# A nanobody against the protein Q8C9A2

We begin with a 125-residue nanobody that sits with CDR2, CDR3 and part of its framework against helices and strands of its target, the protein with UniProt accession Q8C9A2. All structures and outcomes here are computed predictions, so experiments might tell a different story.

Target sequence: PPEETLSLWKGEQARLKARVVDRDTEAWQRDPSFSGLQKVGGVDVSFVKGDSVRACASLVVLSYPELKVVYEDSRMVGLKAPYVSGFLAFREVPFLVELVQRLQEKEPDLMPQVVLVDGNGVLHQRGFGVACHLGVLTELPCIGVAKKLLQVDGLENNALHKEKIVLLQAGGDTFPLIGSSGTVLGMALRSHDHSTKPLYVSVGHRISLEVAVRLTHHCCRFRIPEPIRQADIRSREYI

Starting nanobody: QVQLQESGGGLVQAGGSLRLSCTTSGFTFSSYAFSWFRQAPGEEREFVGEISSSGDTIRYADSVKGRFTISRDNAKNTFYLQMNSLKTEDTAVYYCARESVLSGTWGYDYWFDPWGQGTQVTVSS

Structure prediction before any mutation:
Amino acid sequence: PPEETLSLWKGEQARLKARVVDRDTEAWQRDPSFSGLQKVGGVDVSFVKGDSVRACASLVVLSYPELKVVYEDSRMVGLKAPYVSGFLAFREVPFLVELVQRLQEKEPDLMPQVVLVDGNGVLHQRGFGVACHLGVLTELPCIGVAKKLLQVDGLENNALHKEKIVLLQAGGDTFPLIGSSGTVLGMALRSHDHSTKPLYVSVGHRISLEVAVRLTHHCCRFRIPEPIRQADIRSREYI
Amino acid sequence: QVQLQESGGGLVQAGGSLRLSCTTSGFTFSSYAFSWFRQAPGEEREFVGEISSSGDTIRYADSVKGRFTISRDNAKNTFYLQMNSLKTEDTAVYYCARESVLSGTWGYDYWFDPWGQGTQVTVSS
């Protein structure tokens, strides 16, 4: 893409980043058992293999703690922006915002109290990943849950990183992702007793890292948290 | 009993050098990665660097990269922080920590266990 477009995107990320709230803002977040949490959202964008334009975006809402789907909305979309590392959100977030707006119009009582996003939050080249972007634009608490380590700020998937992963022995075990800047960007989480590949959890918006990690773990029937897994299943059905 | 003890702190002039040691006991030293942190008055603890159990992978905070070197000596159950080209902003209490996990717990504080008691480094102009 043109250099002017990248400059505009960086400016937009910086402007929106100022609105990120990386602390708990909801009463249920402060309760040890998450009393008051009843609805957890998950979003996904899945791409048609070999097609840079067609994708399916999905939003699901699950009951908590039962983790049963109570709302789903999946739409095939045409991606307009090119993929650029560090700017993924500009391809996806408009469609995710639209799905949230559709939920507000169709079933406002089912609006989730937090959304788990397949991708990063503050663990990002400019501290503003897709989970931050969605969170700020919708003003919903958002958690970034990535399946692979984004190698930024001195974080590398090297022998030391793998050594730390080996030390995660049970579901719920974590280690901090401390950048070379000194910033704690997120946590690596072993999400399930039988899953040896961790998740990389980072704050999106209106949530502390501690709560984000704890909720993500509580949502895992499998390696991937159920809200994201169910969103992914719906997206894959359309492509 | 699992213990870490820092030593080698003191007063040094800007531009000078100092070597900190973290002596360990009560566990198999060679099985663990270790970290250095520092804390200036009124500030949160700041990551300085870490070293893998083998010693082959070492990572530094940007603020100290190129000036500080971490090493370990498995025969002495000790790891080190060589600090060169010291600046006044390096003034802090320096802590060593073992990197481990307490099963069934989460959080930043549970990955680093135990911590040493700290050693003061003061860099004067």

Numbering runs sequentially along each chain, without an antibody scheme. The binder's Glu50 and Glu99 form salt bridges with target Lys164, and its Ser53 hydrogen-bonds to target Glu163. The binder's Phe37, Phe47 and Phe112 gather around target Ile178. In CDR3, Val101 rests on the target's Leu167 and Asp173, Trp106 on its Glu210 and Val213, and Trp111 across its Lys164, Leu167, Phe175 and Pro176. This design is our first reference, meaning the best so far, on which each round builds.

1. E99D/G104S/F112Y is predicted to be strongly deleterious. The shorter Asp99 loses the salt bridge to target Lys164, and Ser104 gives up a faint contact with target Asp173. Tyr112 keeps target Ile178 but leaves Pro176, perhaps because a hydroxyl suits this nonpolar patch poorly. The binder's Trp111 also comes away from target Lys164 and Leu167. We cannot separate the three effects, and the reference stays.

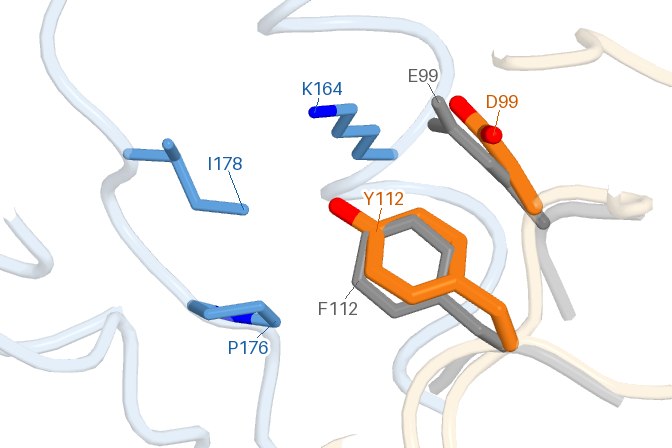
F112Y and E99D beside target Lys164, Pro176 and Ile178, with old side chains gray, new ones orange and target residues blue. The close-ups each come from a single predicted structure, whose polar contacts are dashed; only those that persist from model to model count as bonds in the text.

2. S100T gives a predicted gain. Ser100 has no lasting contact with the target, whereas Thr100 just reaches target Leu167. Threonine adds a methyl group, which may suit that leucine, and its branching may steady the loop. This mutation comes alone, so it earns the credit and enters the reference.

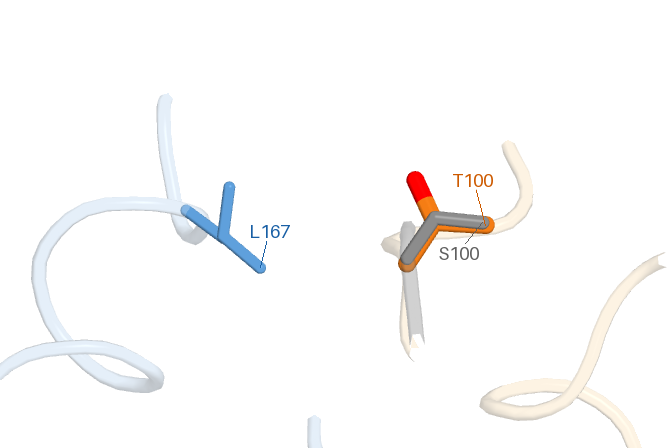
S100T beside target Leu167.

3. With T57N/W106N/W111D we get a large predicted loss. In the reference, Thr57 lies against target Leu160, Trp106 against target Thr174, Glu210 and Val213, and Trp111 across the patch around target Pro176. The mutant cannot be placed reliably, so its contacts are unknown. Exchanging two broad aromatic rings for small polar groups probably removes much of the buried surface. We keep none of these mutations.

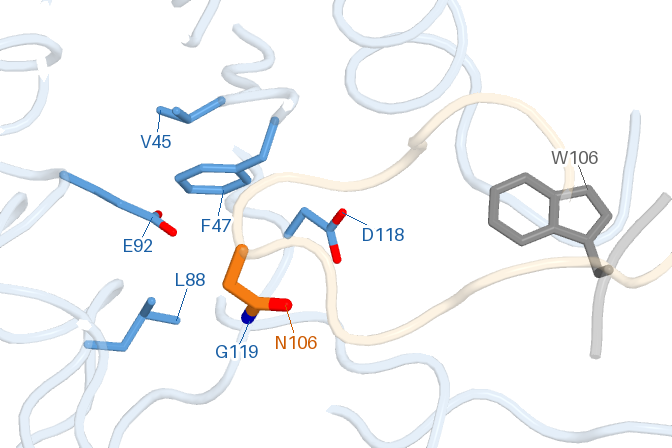
W106N, with the old binder laid onto the new pose and target Val45, Phe47, Leu88, Glu92, Asp118 and Gly119 drawn.

4. E99D/T100S/Y110N is predicted to be neutral. Asp99 again gives up the salt bridge, Ser100 still grazes target Leu167, and position 110 has no stable contact in either form. The binder's Trp111 and Tyr108 lose some packing, while its Glu50 settles against target Lys164, its Phe37 meets target Ile178, and its Ser103 hydrogen-bonds to target Asp173. These shifts may cancel, and the reference is unchanged.

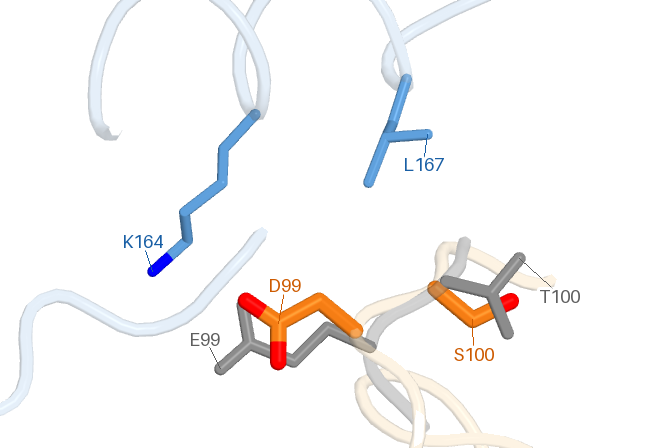
E99D and T100S near target Lys164 and Leu167.

5. S52L/R59N/V101H/W106L is far inferior by the score. Beforehand, Ser52 sits against target Leu160, Arg59 hydrogen-bonds to the backbone of target Ile178, Val101 meets target Asp173, and Trp106 covers the patch around target Glu210. Afterwards, no trustworthy placement emerges. Trp106 is replaced here as in round 3, which suggests its ring matters, although crowding at 52 or 101, or the shorter reach at 59, could also contribute. The reference stands.

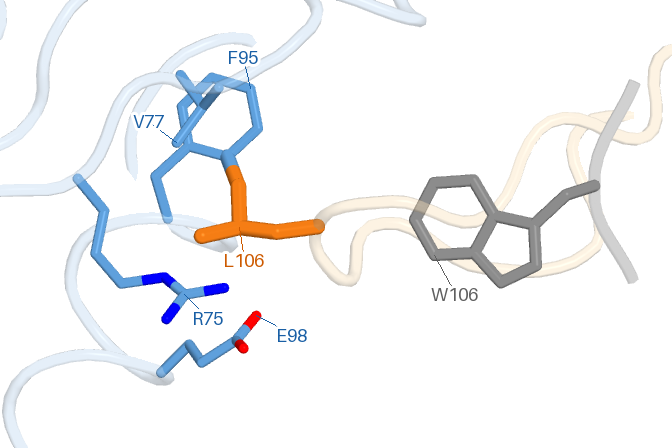
W106L, with the old binder overlaid on the new pose and target Arg75, Val77, Phe95 and Glu98 drawn.

6. E99D/T100S/G104S/T105G is predicted to be beneficial, and becomes the reference. The salt bridge from 99 goes, and Trp111 trades target Lys164 and Leu167 for Met187. The binder's Glu50 and Arg59 gain packing on target Lys164 and Leu160, respectively. Positions 104 and 105 hold no steady contact before or after, yet E99D/T100S brings no gain alongside Y110N in round 4. Moving the flexible glycine along by one residue may therefore favor a better loop shape. Since E99D and G104S are tolerated here, suspicion for round 1 falls on F112Y.

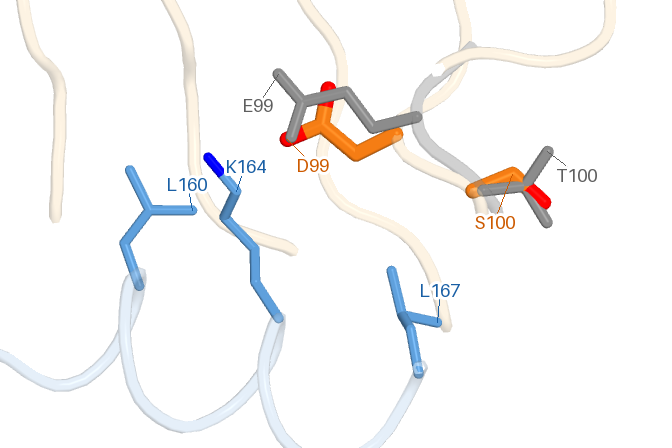
E99D and T100S with target Leu160, Lys164 and Leu167.

7. S100T/L102T/S103P brings a predicted loss. The new residues make only glancing contacts: Thr100 with target Leu167 and Phe175, Thr102 with target Thr174, and Pro103 with target Gly172 and Asp173. Despite new hydrogen bonds elsewhere, the binder's Glu50 and Arg59 lose the packing they have just gained. Proline restricts its own backbone and that of the preceding residue, which may hold the loop awkwardly. We stay with the round 6 design.

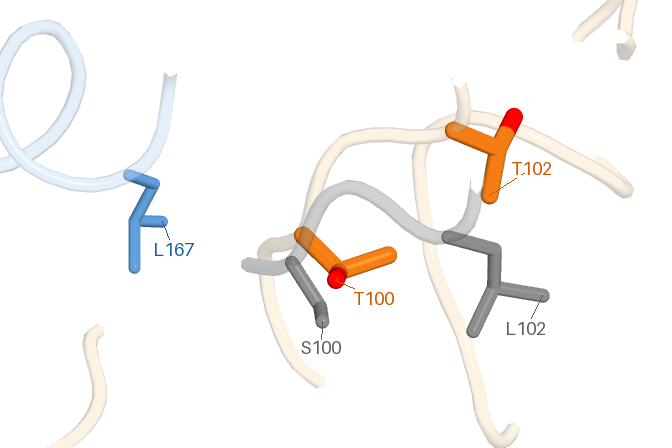
S100T and L102T, with target Leu167 drawn.

8. V101I makes no appreciable predicted difference. Val101 lies against target Leu167 and Asp173, while isoleucine keeps only the leucine, and the binder's Glu50 loses its packing on target Lys164. The extra carbon seems to find nothing useful to fill, so valine stays.

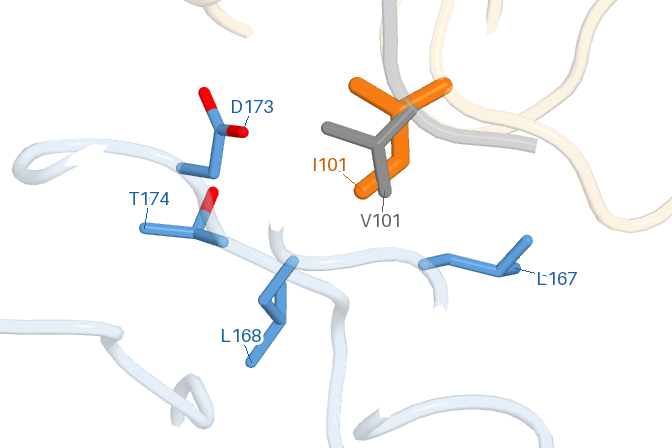
V101I among target Leu167, Leu168, Asp173 and Thr174.

9. S54T/S100T/L102T is slightly superior by the score, and all three mutations enter the reference. Where Leu102 has no lasting contact, Thr102 forms hydrogen bonds with target Thr174, including a backbone-to-backbone link of the kind that pairs strands. The binder's Val101 spreads onto target Thr174 and Phe175, and Thr100 brushes the same phenylalanine. Position 54 stays clear of the target. Round 7 shares two of these mutations, so its proline plausibly prevents this pairing, though S54T also differs.

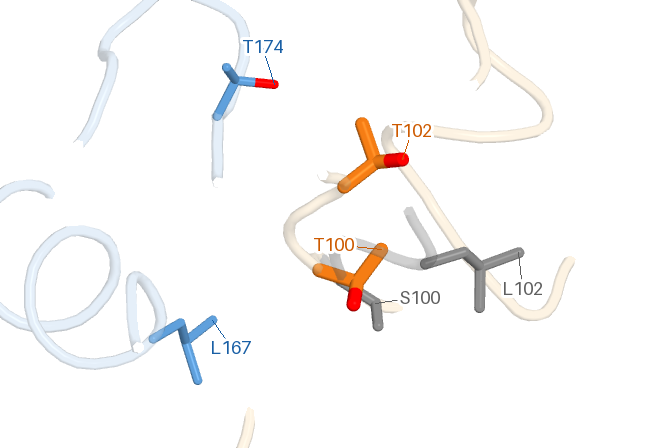
L102T and S100T near target Leu167 and Thr174, with the old binder laid onto the new pose.

10. For S53N/T54S/S103T, the prediction is neutral. Asn53 keeps the backbone hydrogen bond to target Glu163 but replaces serine's side-chain bond with packing, and Ser54 only skims that glutamate. Thr103 turns a light touch into packing on target Gly172 and a hydrogen bond to target Asp173. These changes may offset each other or simply be small, and we keep the reference.

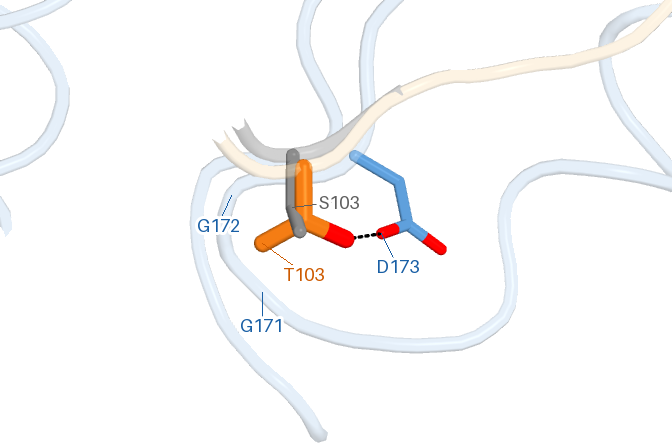
S103T beside target Gly171, Gly172 and Asp173.

11. T54S/I58T/S103T comes out level with the reference by the score. Thr103 makes the same contacts as in the previous round, and the binder's Phe37 meets target Ile178. Positions 54 and 58 engage the target in neither form. Even with Ser53 intact, the added contacts bring no net advantage, and nothing is carried forward.

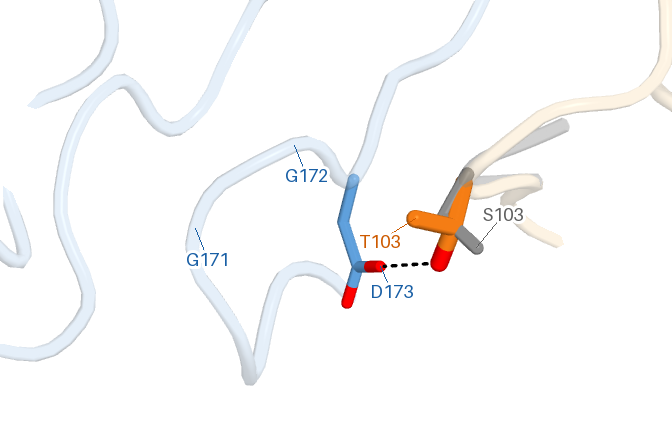
S103T with target Gly171, Gly172 and Asp173.

12. S31T/T54S/S103T is also predicted to be neutral. In CDR1, Thr31 just reaches target Glu163, where serine has no steady contact, and position 54 remains free. Thr103 again engages target Gly172 and Asp173. Its hydrogen bond may do little more than replace one to water. The reference holds.

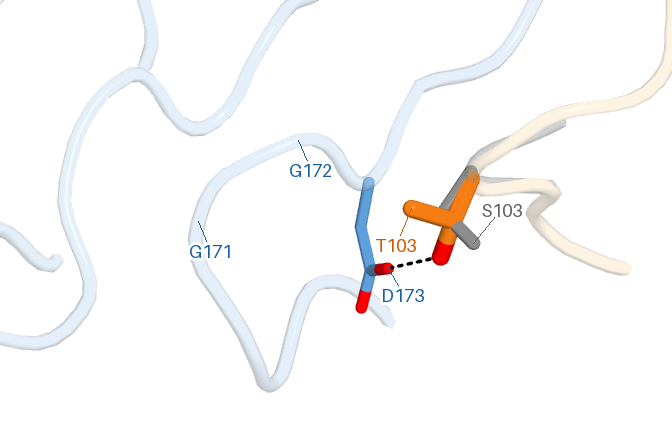
S103T next to target Gly171, Gly172 and Asp173.

13. T54S/G107S yields neither a predicted gain nor a loss. Neither position holds a contact before or after, although the binder's Trp111 slips off target Val184. The loop apparently has room for a small side chain at 107, but the reference remains as it is.

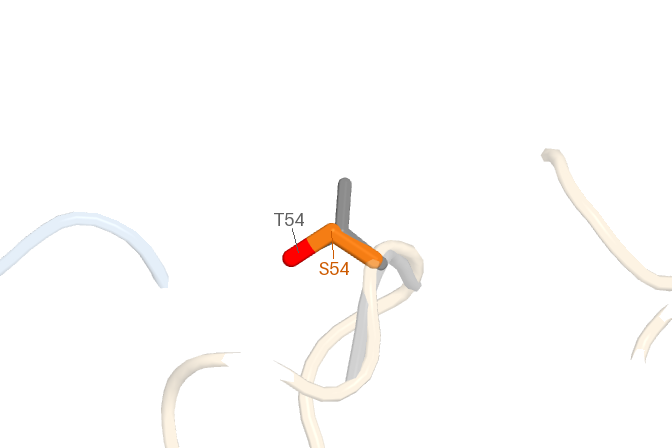
T54S, with no target residue close enough to draw.

14. S31T/T54S is predicted to be neutral, leaving the reference in place. Thr31 again gains a fleeting contact with target Glu163, and Ser54, like threonine, has no stable partner. This is round 12 without S103T, so that mutation appears to add little.

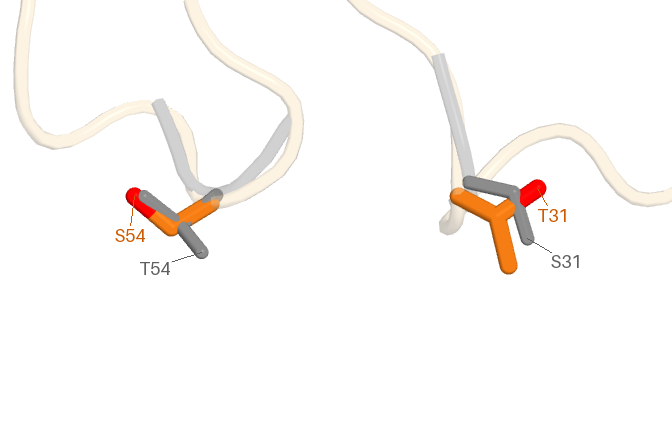
S31T and T54S, with no target residue near enough to be shown.

The best design overall comes from round 9. It carries S54T/E99D/S100T/L102T/G104S/T105G, is far superior to the start by the score, and has a confidently predicted interface.

Final nanobody: QVQLQESGGGLVQAGGSLRLSCTTSGFTFSSYAFSWFRQAPGEEREFVGEISSTGDTIRYADSVKGRFTISRDNAKNTFYLQMNSLKTEDTAVYYCARDTVTSSGWGYDYWFDPWGQGTQVTVSS

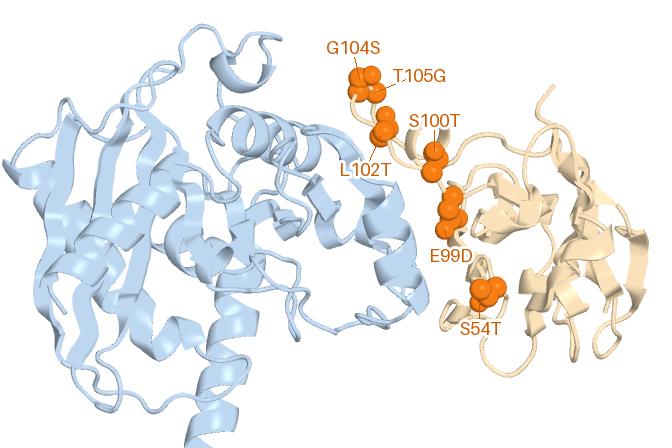
The whole final complex, with the target pale blue, the binder pale orange and the side chains that differ from the start as orange spheres.

So what does this target want? The predictions favor nonpolar side chains over its hydrophobic patches: binder Phe47 and Phe112 on target Ile178, binder Trp111 on target Pro176, Val184 and Met187, and binder Trp106 on target Met187, Leu209 and Glu210. They retain polar partners in CDR2, with Glu50 for target Lys164, Ser53 for target Glu163 and Arg59 for the backbone of target Ile178, while the binder's small Ser52 and Thr57 fit against target Leu160.

In CDR3, they favor threonine at 100, a compact hydrophobic residue at 101, and a loop that lets the backbone of Thr102 pair with target Thr174. Ser104 and Gly105 may help shape that loop, and a salt bridge from 99 appears dispensable. Exchanging serine and threonine at 31, 54 or 103 changes little. The predictions argue against shrinking the tryptophans, placing proline at 103 or adding a hydroxyl at 112, although each warning rests on mutations made in combination.